# A minibinder for an archaeal Mrr domain protein

The target was a restriction endonuclease type IV Mrr domain-containing protein from unclassified Candidatus Bathyarchaeota.

Target sequence: MSLIELTVEYFKAVGYDVRRDVELQGRWNIRWKFDLLLEDDFGLLRGVWIRNWKRTVGVNVVLMLDRASEDVGLGKPLLIANGFSISAYAYATRRGIELLTFEEILGFLRKSAMMPHRYIPE

Starting minibinder sequence: DPVEEAGRAVAEAVRLLAADDNEKVPAAAGKAIRLLEDLVDQDDKLTEEEQRRKHTLLERLYTSIDAYLERQQ

Structure prediction before any mutation:
């Protein structure tokens, strides 16, 4: 199962409707790509970037995701990676951007598979 | 040099944003954003120095964009 497929399984389990490979029009003819677009029960849309990099993801990626999300009128986005720098966490905390690691996603999915009919946290 | 090219585009965009040049801003800001997006897509391959230079450009550009958009309200 690919990392993208695992991430999709995670968001479905949490309760989102998930679309893949979404392109949205921003201002000044900028087109922003999101690996996933999430929709909650209230119709709120959130964009997701997935970066399977060996190095930690830095603040520049989080900043650009934040700006892409604002440009297309989405709710606060999410960034999925193997790890994040201290500055990335600091920026994300200030801006309300959610950072998740693949390890966190795998941990959640293992617990959900072991306890069927269990309430899914968050 | 991709960082230098982005730097020139950011400088031009910032100048036009500060001047409220509404006719030229879309092309200039759009170009600067696309060049920075390309660098961000390769962030895992950039040196620490290149990443710091890119961060400076991103902060400068979006500070100017935010100010411009607020003035347009």
């Amino acid at each position: 199962m690919s990392l993208i497929e695992l991430t999709v399984e995670y968001f479905k389990a949490v309760g989102y409707d998930v679309r893949r490979d979404v392109e949205l029009q921003g201002r000044w003819n900028i087109r922003w790509k999101f690996d996933l677009l999430l929709e909650d029960d209230f119709g709120l849309l959130r964009g997701v970037w997935i970066r399977n990099w060996k190095r930690t993801v830095g603040v520049n990626v989080v900043l650009m995701l934040d700006r892409a999300s604002e440009d297309v009128g989405l709710g606060k986005p999410l960034l999925i990676a193997n790890g994040f720098s201290i500055s990335a966490y600091a920026y994300a905390t200030r801006r309300g951007i959610e950072l998740l690691t693949f390890e966190e996603i795998l941990g959640f999915l293992r617990k959900s598979a072991m306890m069927p009919h269990r309430y899914i946290p968050e | 040099d991709p960082v230098e090219e982005a730097g020139r585009a950011v400088a031009e965009a910032v100048r036009l944003l500060a001047a409220d040049d509404n006719e030229k801003v879309p092309a200039a800001a759009g170009k600067a954003i696309r060049l920075l997006e390309d660098l961000v897509d390769q962030d895992d391959k950039l040196t620490e120095e290149e990443q710091r230079r890119k961060h400076t450009l991103l902060e400068r550009l979006y500070t100017s964009i935010d100010a411009y958009l607020e003035r347009q309200q």

All structures and binding outcomes described here were computed, not measured.

## Contacts around target Asn60 and Arg67

The first variant carried Asp43Glu in binder helix 2, where the aspartate rested against target Trp53 and Val61. Predicted affinity was essentially unchanged. The longer glutamate kept those contacts and hydrogen-bonded to target Asn60, apparently to little benefit, so the starting sequence remained the working design.

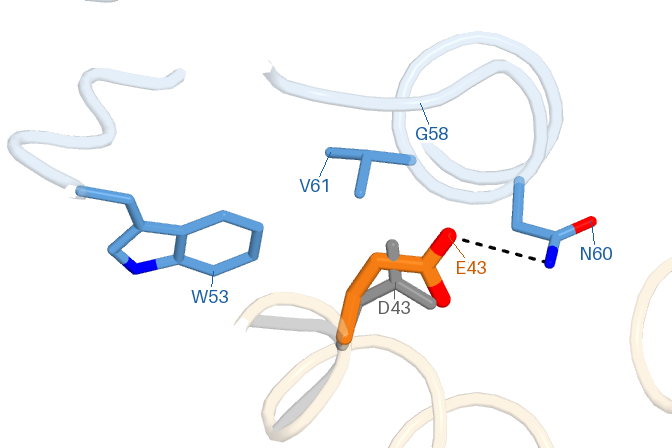
Asp43Glu, with the old side chain in gray, the new in orange, and target Trp53, Gly58, Asn60 and Val61 in blue. Only one of the repeated predictions is pictured each time, with dashes for its possible hydrogen bonds; only those that persist from model to model count as bonds in the text.

Leu58Gln replaced a helix 3 leucine that packed against target Asn60 and Leu63. The modelled interaction became far weaker, and the binder could not be placed reliably. A polar amide was probably a poor substitute for hydrocarbon beside the target leucine.

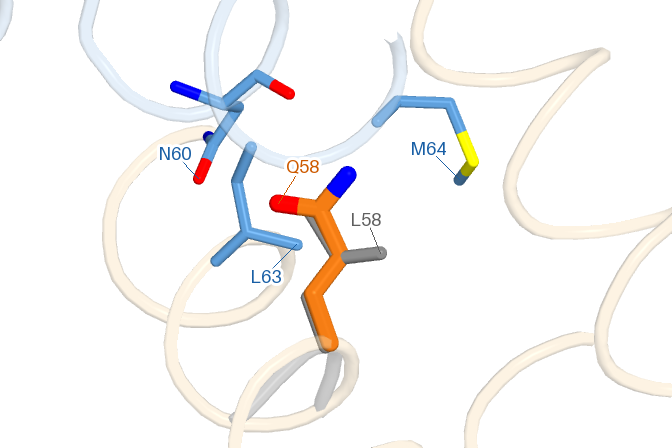
Leu58Gln laid onto the earlier design's pose, with target Asn60, Leu63 and Met64.

One turn along helix 3, Tyr62Met removed a ring that lay against target Arg67. This variant was expected to be a much weaker binder. No dependable binding geometry emerged, suggesting that flexible methionine could not stand in for a flat aromatic surface beside the arginine.

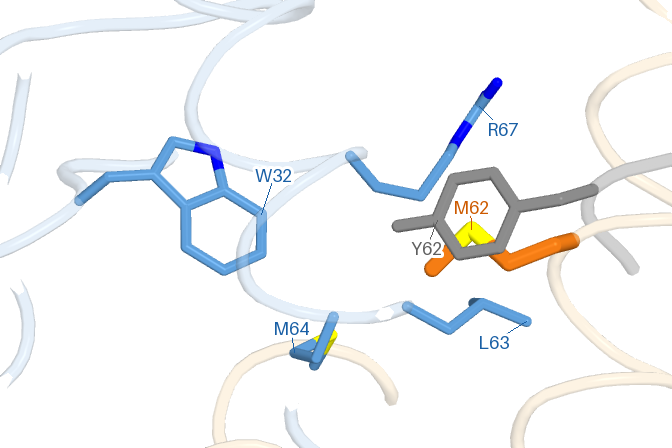
Tyr62Met with target Trp32, Leu63, Met64 and Arg67.

## The target's tryptophans and its helix

Tyr68Lys changed a residue near the end of binder helix 3 that touched target Trp28. The replacement was expected to reduce affinity. Lysine made no persistent target contact, so the likely cost was the lost packing between aromatic rings.

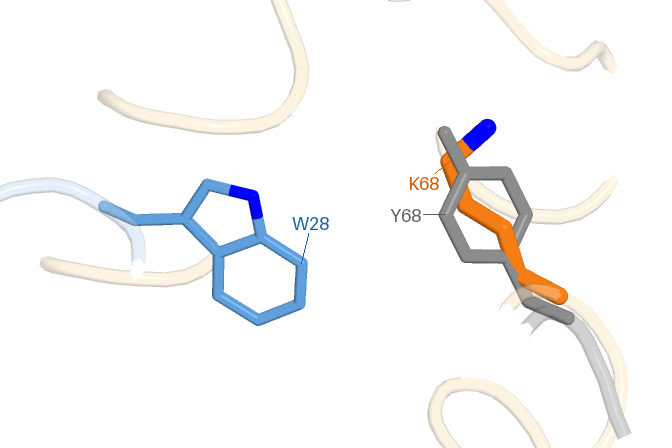
Tyr68Lys beside target Trp28.

Tyr62Val exchanged the binder tyrosine next to target Arg67 for a small, branched residue. Predicted binding weakened sharply, leaving no reliable pose. Both valine and methionine were hydrophobic, which implied that this site needed something more, perhaps the ring or hydroxyl of tyrosine.

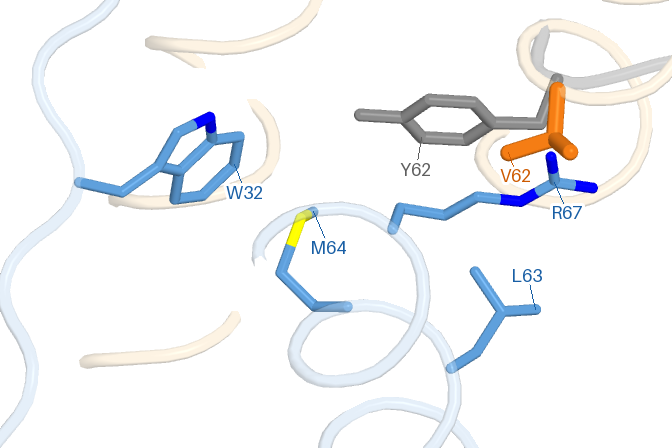
Tyr62Val superimposed on the earlier design's pose, with target Trp32, Leu63, Met64 and Arg67.

Asp44Asn neutralized a helix 2 residue that packed against target Trp53 and made a backbone hydrogen bond to target Arg55. The modelled interaction held steady, and the working design kept aspartate. Asparagine preserved both contacts, suggesting that neither depended on the charge.

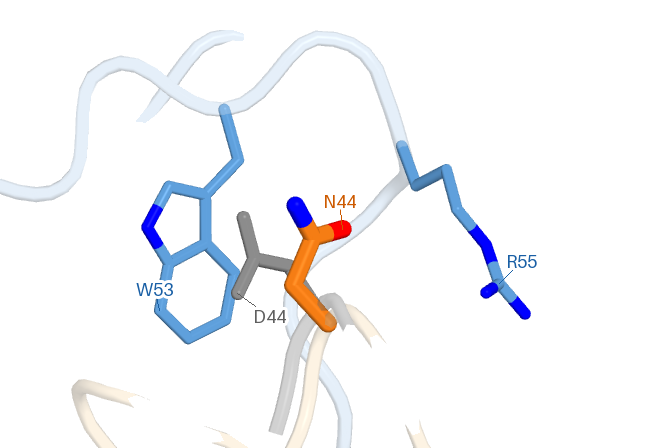
Asp44Asn with target Trp53 and Arg55.

In helix 3, Glu59Asn shortened a side chain that only grazed target Leu63. No appreciable change in affinity was predicted, and the replacement was not retained. Asparagine was equally peripheral, which probably explained the tolerance.

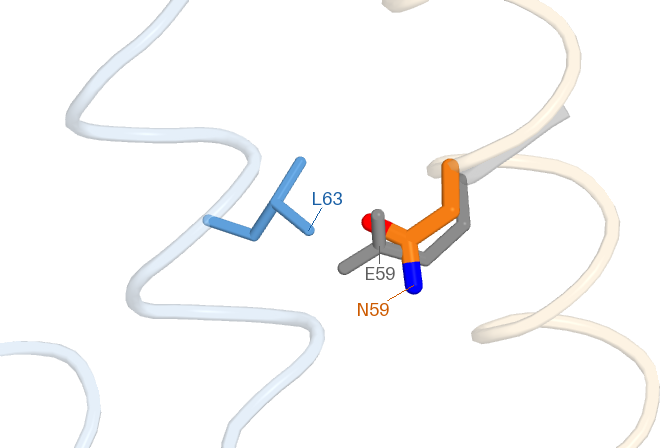
Glu59Asn near target Leu63.

Glu37Asp removed a methylene group from the helix 2 glutamate that lay against target Trp32. It was expected to reduce affinity greatly, and the binder's placement became uncertain. With the charge conserved, the loss may have reflected aspartate's shorter reach or its lower tendency to form a helix.

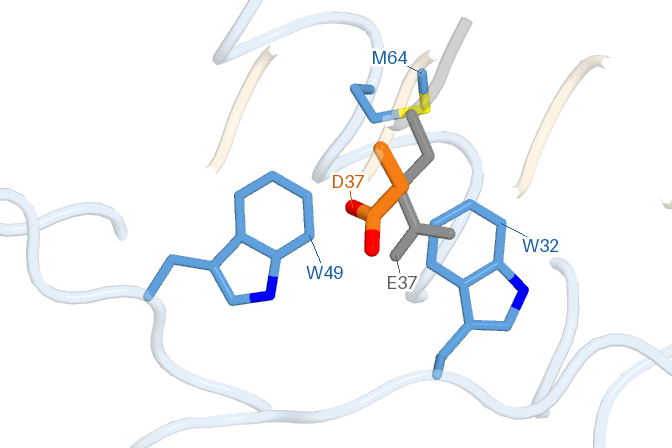
Glu37Asp with target Trp32, Trp49 and Met64.

Early in helix 2, Pro26Tyr replaced a proline in contact with target Trp28. The modelled interaction grew much weaker. Tyrosine still touched that tryptophan, but binder Val25 lost contact with it while binder Leu69 gained it, and binder Tyr62 reached target Leu63. The bulky ring may have disturbed the fit around the tryptophan, although these shifts did not clearly explain so large a loss.

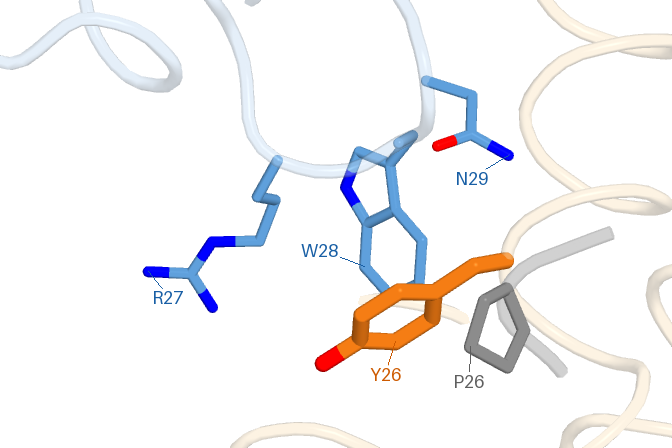
Pro26Tyr with target Arg27, Trp28 and Asn29.

Leu58Tyr put an aromatic ring where the binder's leucine had met target Asn60 and Leu63. The result was expected to be a far weaker binder. It adopted a different pose, with the tyrosine against target Trp53, possibly because the original site could not accommodate the ring.

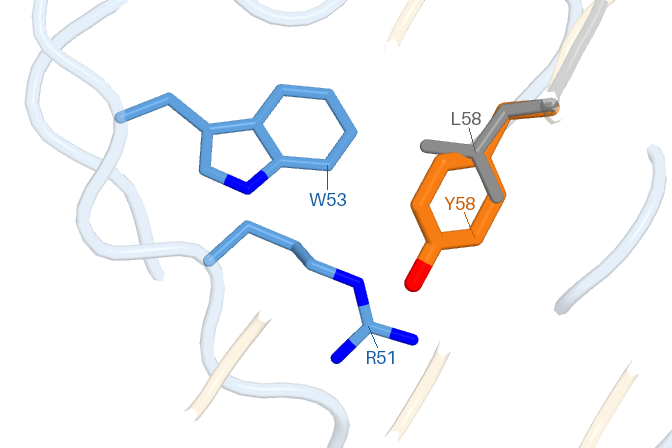
Leu58Tyr with the old binder laid onto the new pose, showing target Arg51 and Trp53.

Asp66Asn removed the charge from a helix 3 aspartate that formed a salt bridge with target Arg67. Predicted affinity fell. Asparagine, though similar in size, scarcely touched the arginine, which pointed to charge pairing as the useful feature here.

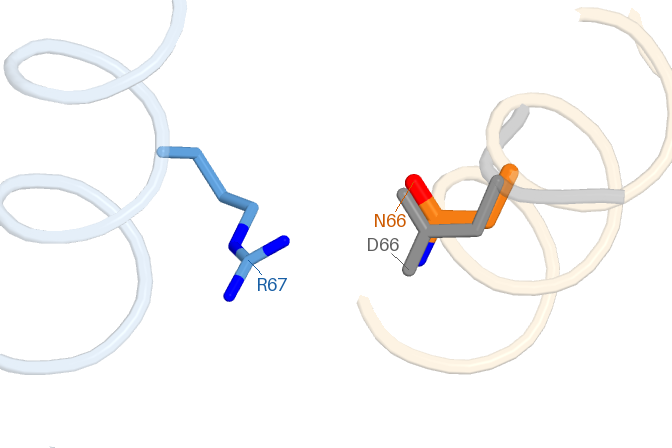
Asp66Asn beside target Arg67.

Glu37Arg reversed the charge of the binder residue resting on target Trp32. This replacement was expected to enhance affinity, and it entered the working design. Arginine maintained the tryptophan contact and added a hydrogen bond to the backbone of target Arg31. Its length plausibly let it pack along the ring while its tip donated a bond that glutamate could not.

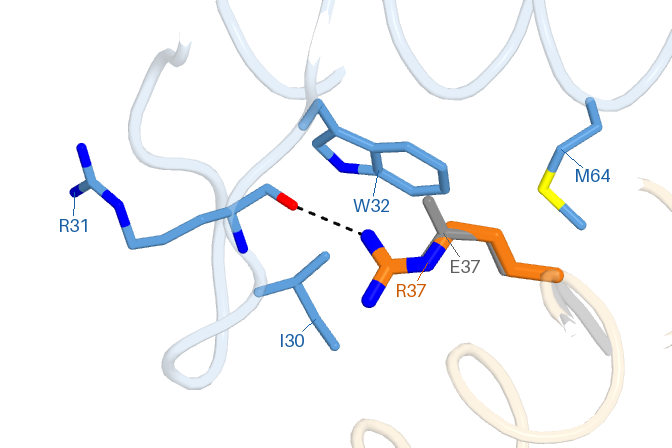
Glu37Arg with target Ile30, Arg31, Trp32 and Met64.

## The surface around target Asn60 and Met64

On the Arg37 working design, Leu58Glu introduced a charge where leucine contacted target Asn60 and Leu63. The modelled interaction became weaker. Glutamate touched target Asn60 and Met64 but not Leu63, and binder Tyr62 also reached Met64. Target Asn60 lost contact with binder Val40 and switched its hydrogen bond from binder His55 to binder Asp43. Together with the glutamine and tyrosine variants, this suggested that position 58 suited a nonpolar side chain of moderate size.

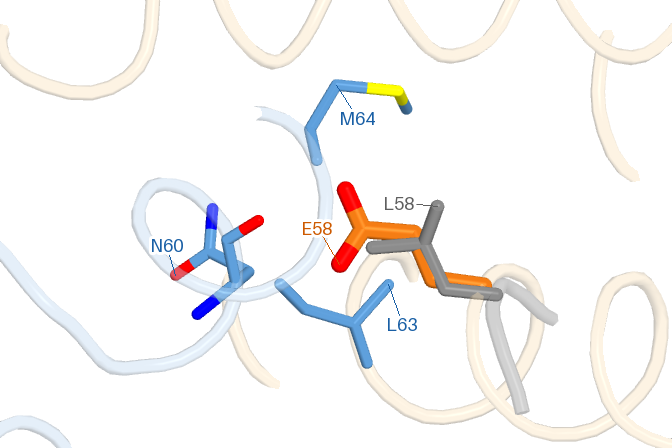
Leu58Glu with target Asn60, Leu63 and Met64.

Leu61Ile altered a helix 3 residue that had no consistent contact with the target. Predicted affinity stayed about the same, and leucine was kept. Isoleucine likewise made no lasting contact, a likely reason for the tolerance, although binder Arg37 now touched target Met64.

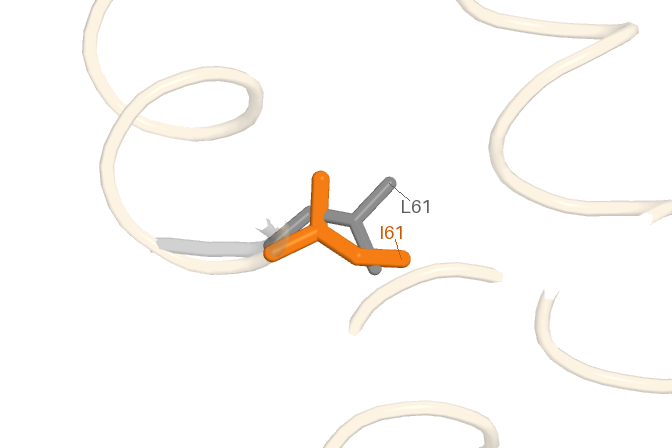
Leu61Ile, with no target residue near enough to be drawn.

Lys54Val replaced a helix 3 lysine that leaned on target Asn60. The variant was expected to be a stronger binder and became the working design. Valine still packed against Asn60, whose hydrogen bond moved from binder His55 to binder Asp43, and binder Arg37 gained contact with target Met64. A compact, uncharged side chain may have fitted better than flexible lysine. The exchanged hydrogen bond was unlikely to be the whole explanation, since it had also accompanied Leu58Glu.

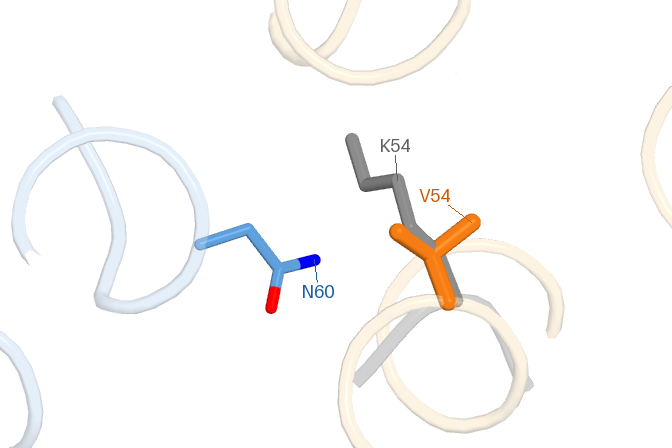
Lys54Val beside target Asn60.

With Arg37 and Val54 in the binder, Val40Ala trimmed a helix 2 side chain that touched target Asn60, Val61 and Met64. The modelled interaction was about as strong as before, and valine stayed. Alanine reached only Met64, but binder Asp41 formed a salt bridge with target Arg51, and binder Leu58 met target Met64. These additions may have offset the lost packing.

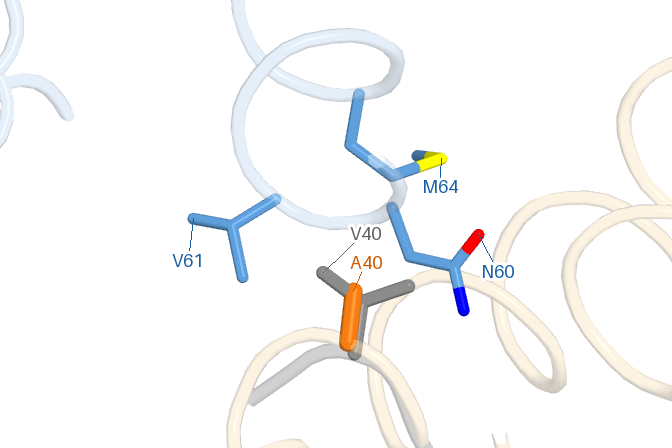
Val40Ala with target Asn60, Val61 and Met64.

## Hydrogen bonds at target Arg31 and Asn60

Arg37Lys changed the binder arginine that hydrogen-bonded to the backbone of target Arg31 and lay against target Trp32 and Met64. Expected affinity was similar, and the working design was unchanged. Lysine kept the packing without the hydrogen bond, suggesting that a long side chain mattered more than that bond.

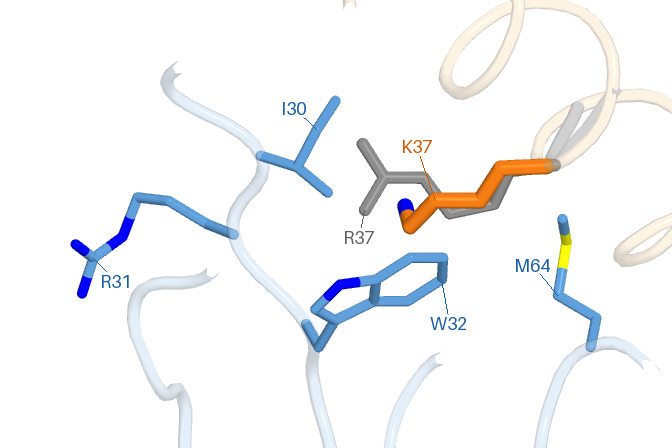
Arg37Lys with target Ile30, Arg31, Trp32 and Met64.

Gln51His replaced a helix 3 residue joined to target Asn60 by a backbone hydrogen bond. It made little difference to predicted binding and was not carried forward. Histidine retained the bond, as was reasonable for a main-chain interaction. Target Asn60 traded its bond with binder Asp43 for one with binder His55 and lost contact with binder Val54, so these local arrangements appeared roughly equivalent.

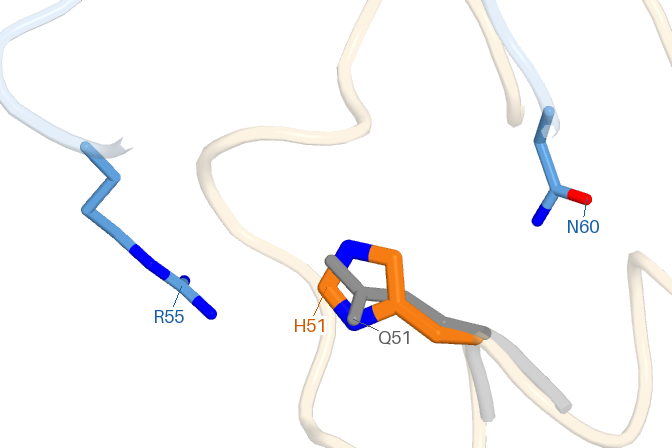
Gln51His with target Arg55 and Asn60.

Arg37Glu restored the starting glutamate in the Val54 binder, replacing the arginine that contacted target Trp32, Met64 and the Arg31 backbone. The modelled interaction remained comparable, and arginine was retained. Glutamate lost the hydrogen bond but still packed against Trp32 and Met64. Arginine's earlier advantage was thus no longer evident alongside Val54, and reach seemed more important than charge.

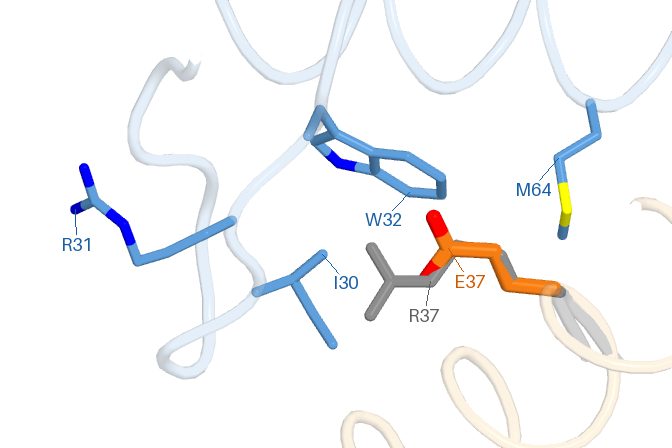
Arg37Glu with target Ile30, Arg31, Trp32 and Met64.

## The interface as a whole

The best design overall carried Glu37Arg/Lys54Val. It was expected to be a much stronger binder than the starting design, and its interface was predicted with confidence.

Final sequence: DPVEEAGRAVAEAVRLLAADDNEKVPAAAGKAIRLLRDLVDQDDKLTEEEQRRVHTLLERLYTSIDAYLERQQ

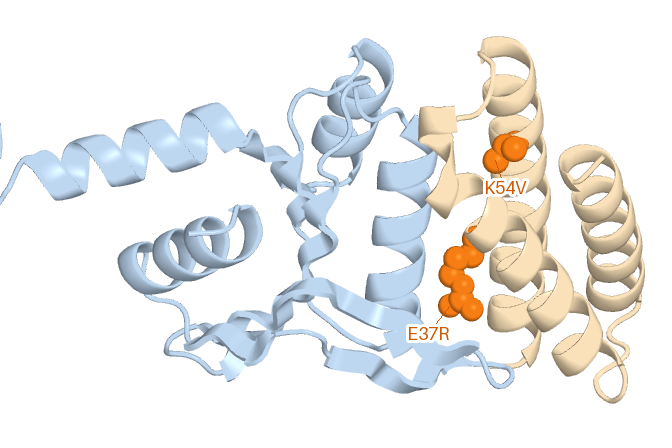
The final complex, with the target in pale blue, the binder in pale orange and the Glu37Arg/Lys54Val side chains as orange spheres.

The predictions favored a binder that covered the target's tryptophans. Binder Val25, Pro26, Ala29, Ile33, Ile65 and Tyr68 surrounded target Trp28, where the proline and tyrosine were preferred to their tested replacements and the others went untested. Against target Trp32, binder position 37 needed a long side chain: arginine, lysine and glutamate served similarly once Val54 was present. Beside target Trp53, binder Asp43 and Asp44 tolerated conservative replacements.

Along the target helix, the predictions favored compact valine over lysine at binder position 54, next to target Asn60, and nonpolar leucine at position 58, against target Leu63. Target Arg67 was best matched by the binder's aromatic Tyr62 and negatively charged Asp66. Binder positions 40, 51, 59 and 61 accepted the replacements tried. The models argued against polar or bulky residues at binder position 58, a short side chain at 37, a large ring at 26, loss of the tyrosines at 62 and 68, and loss of the charge at 66.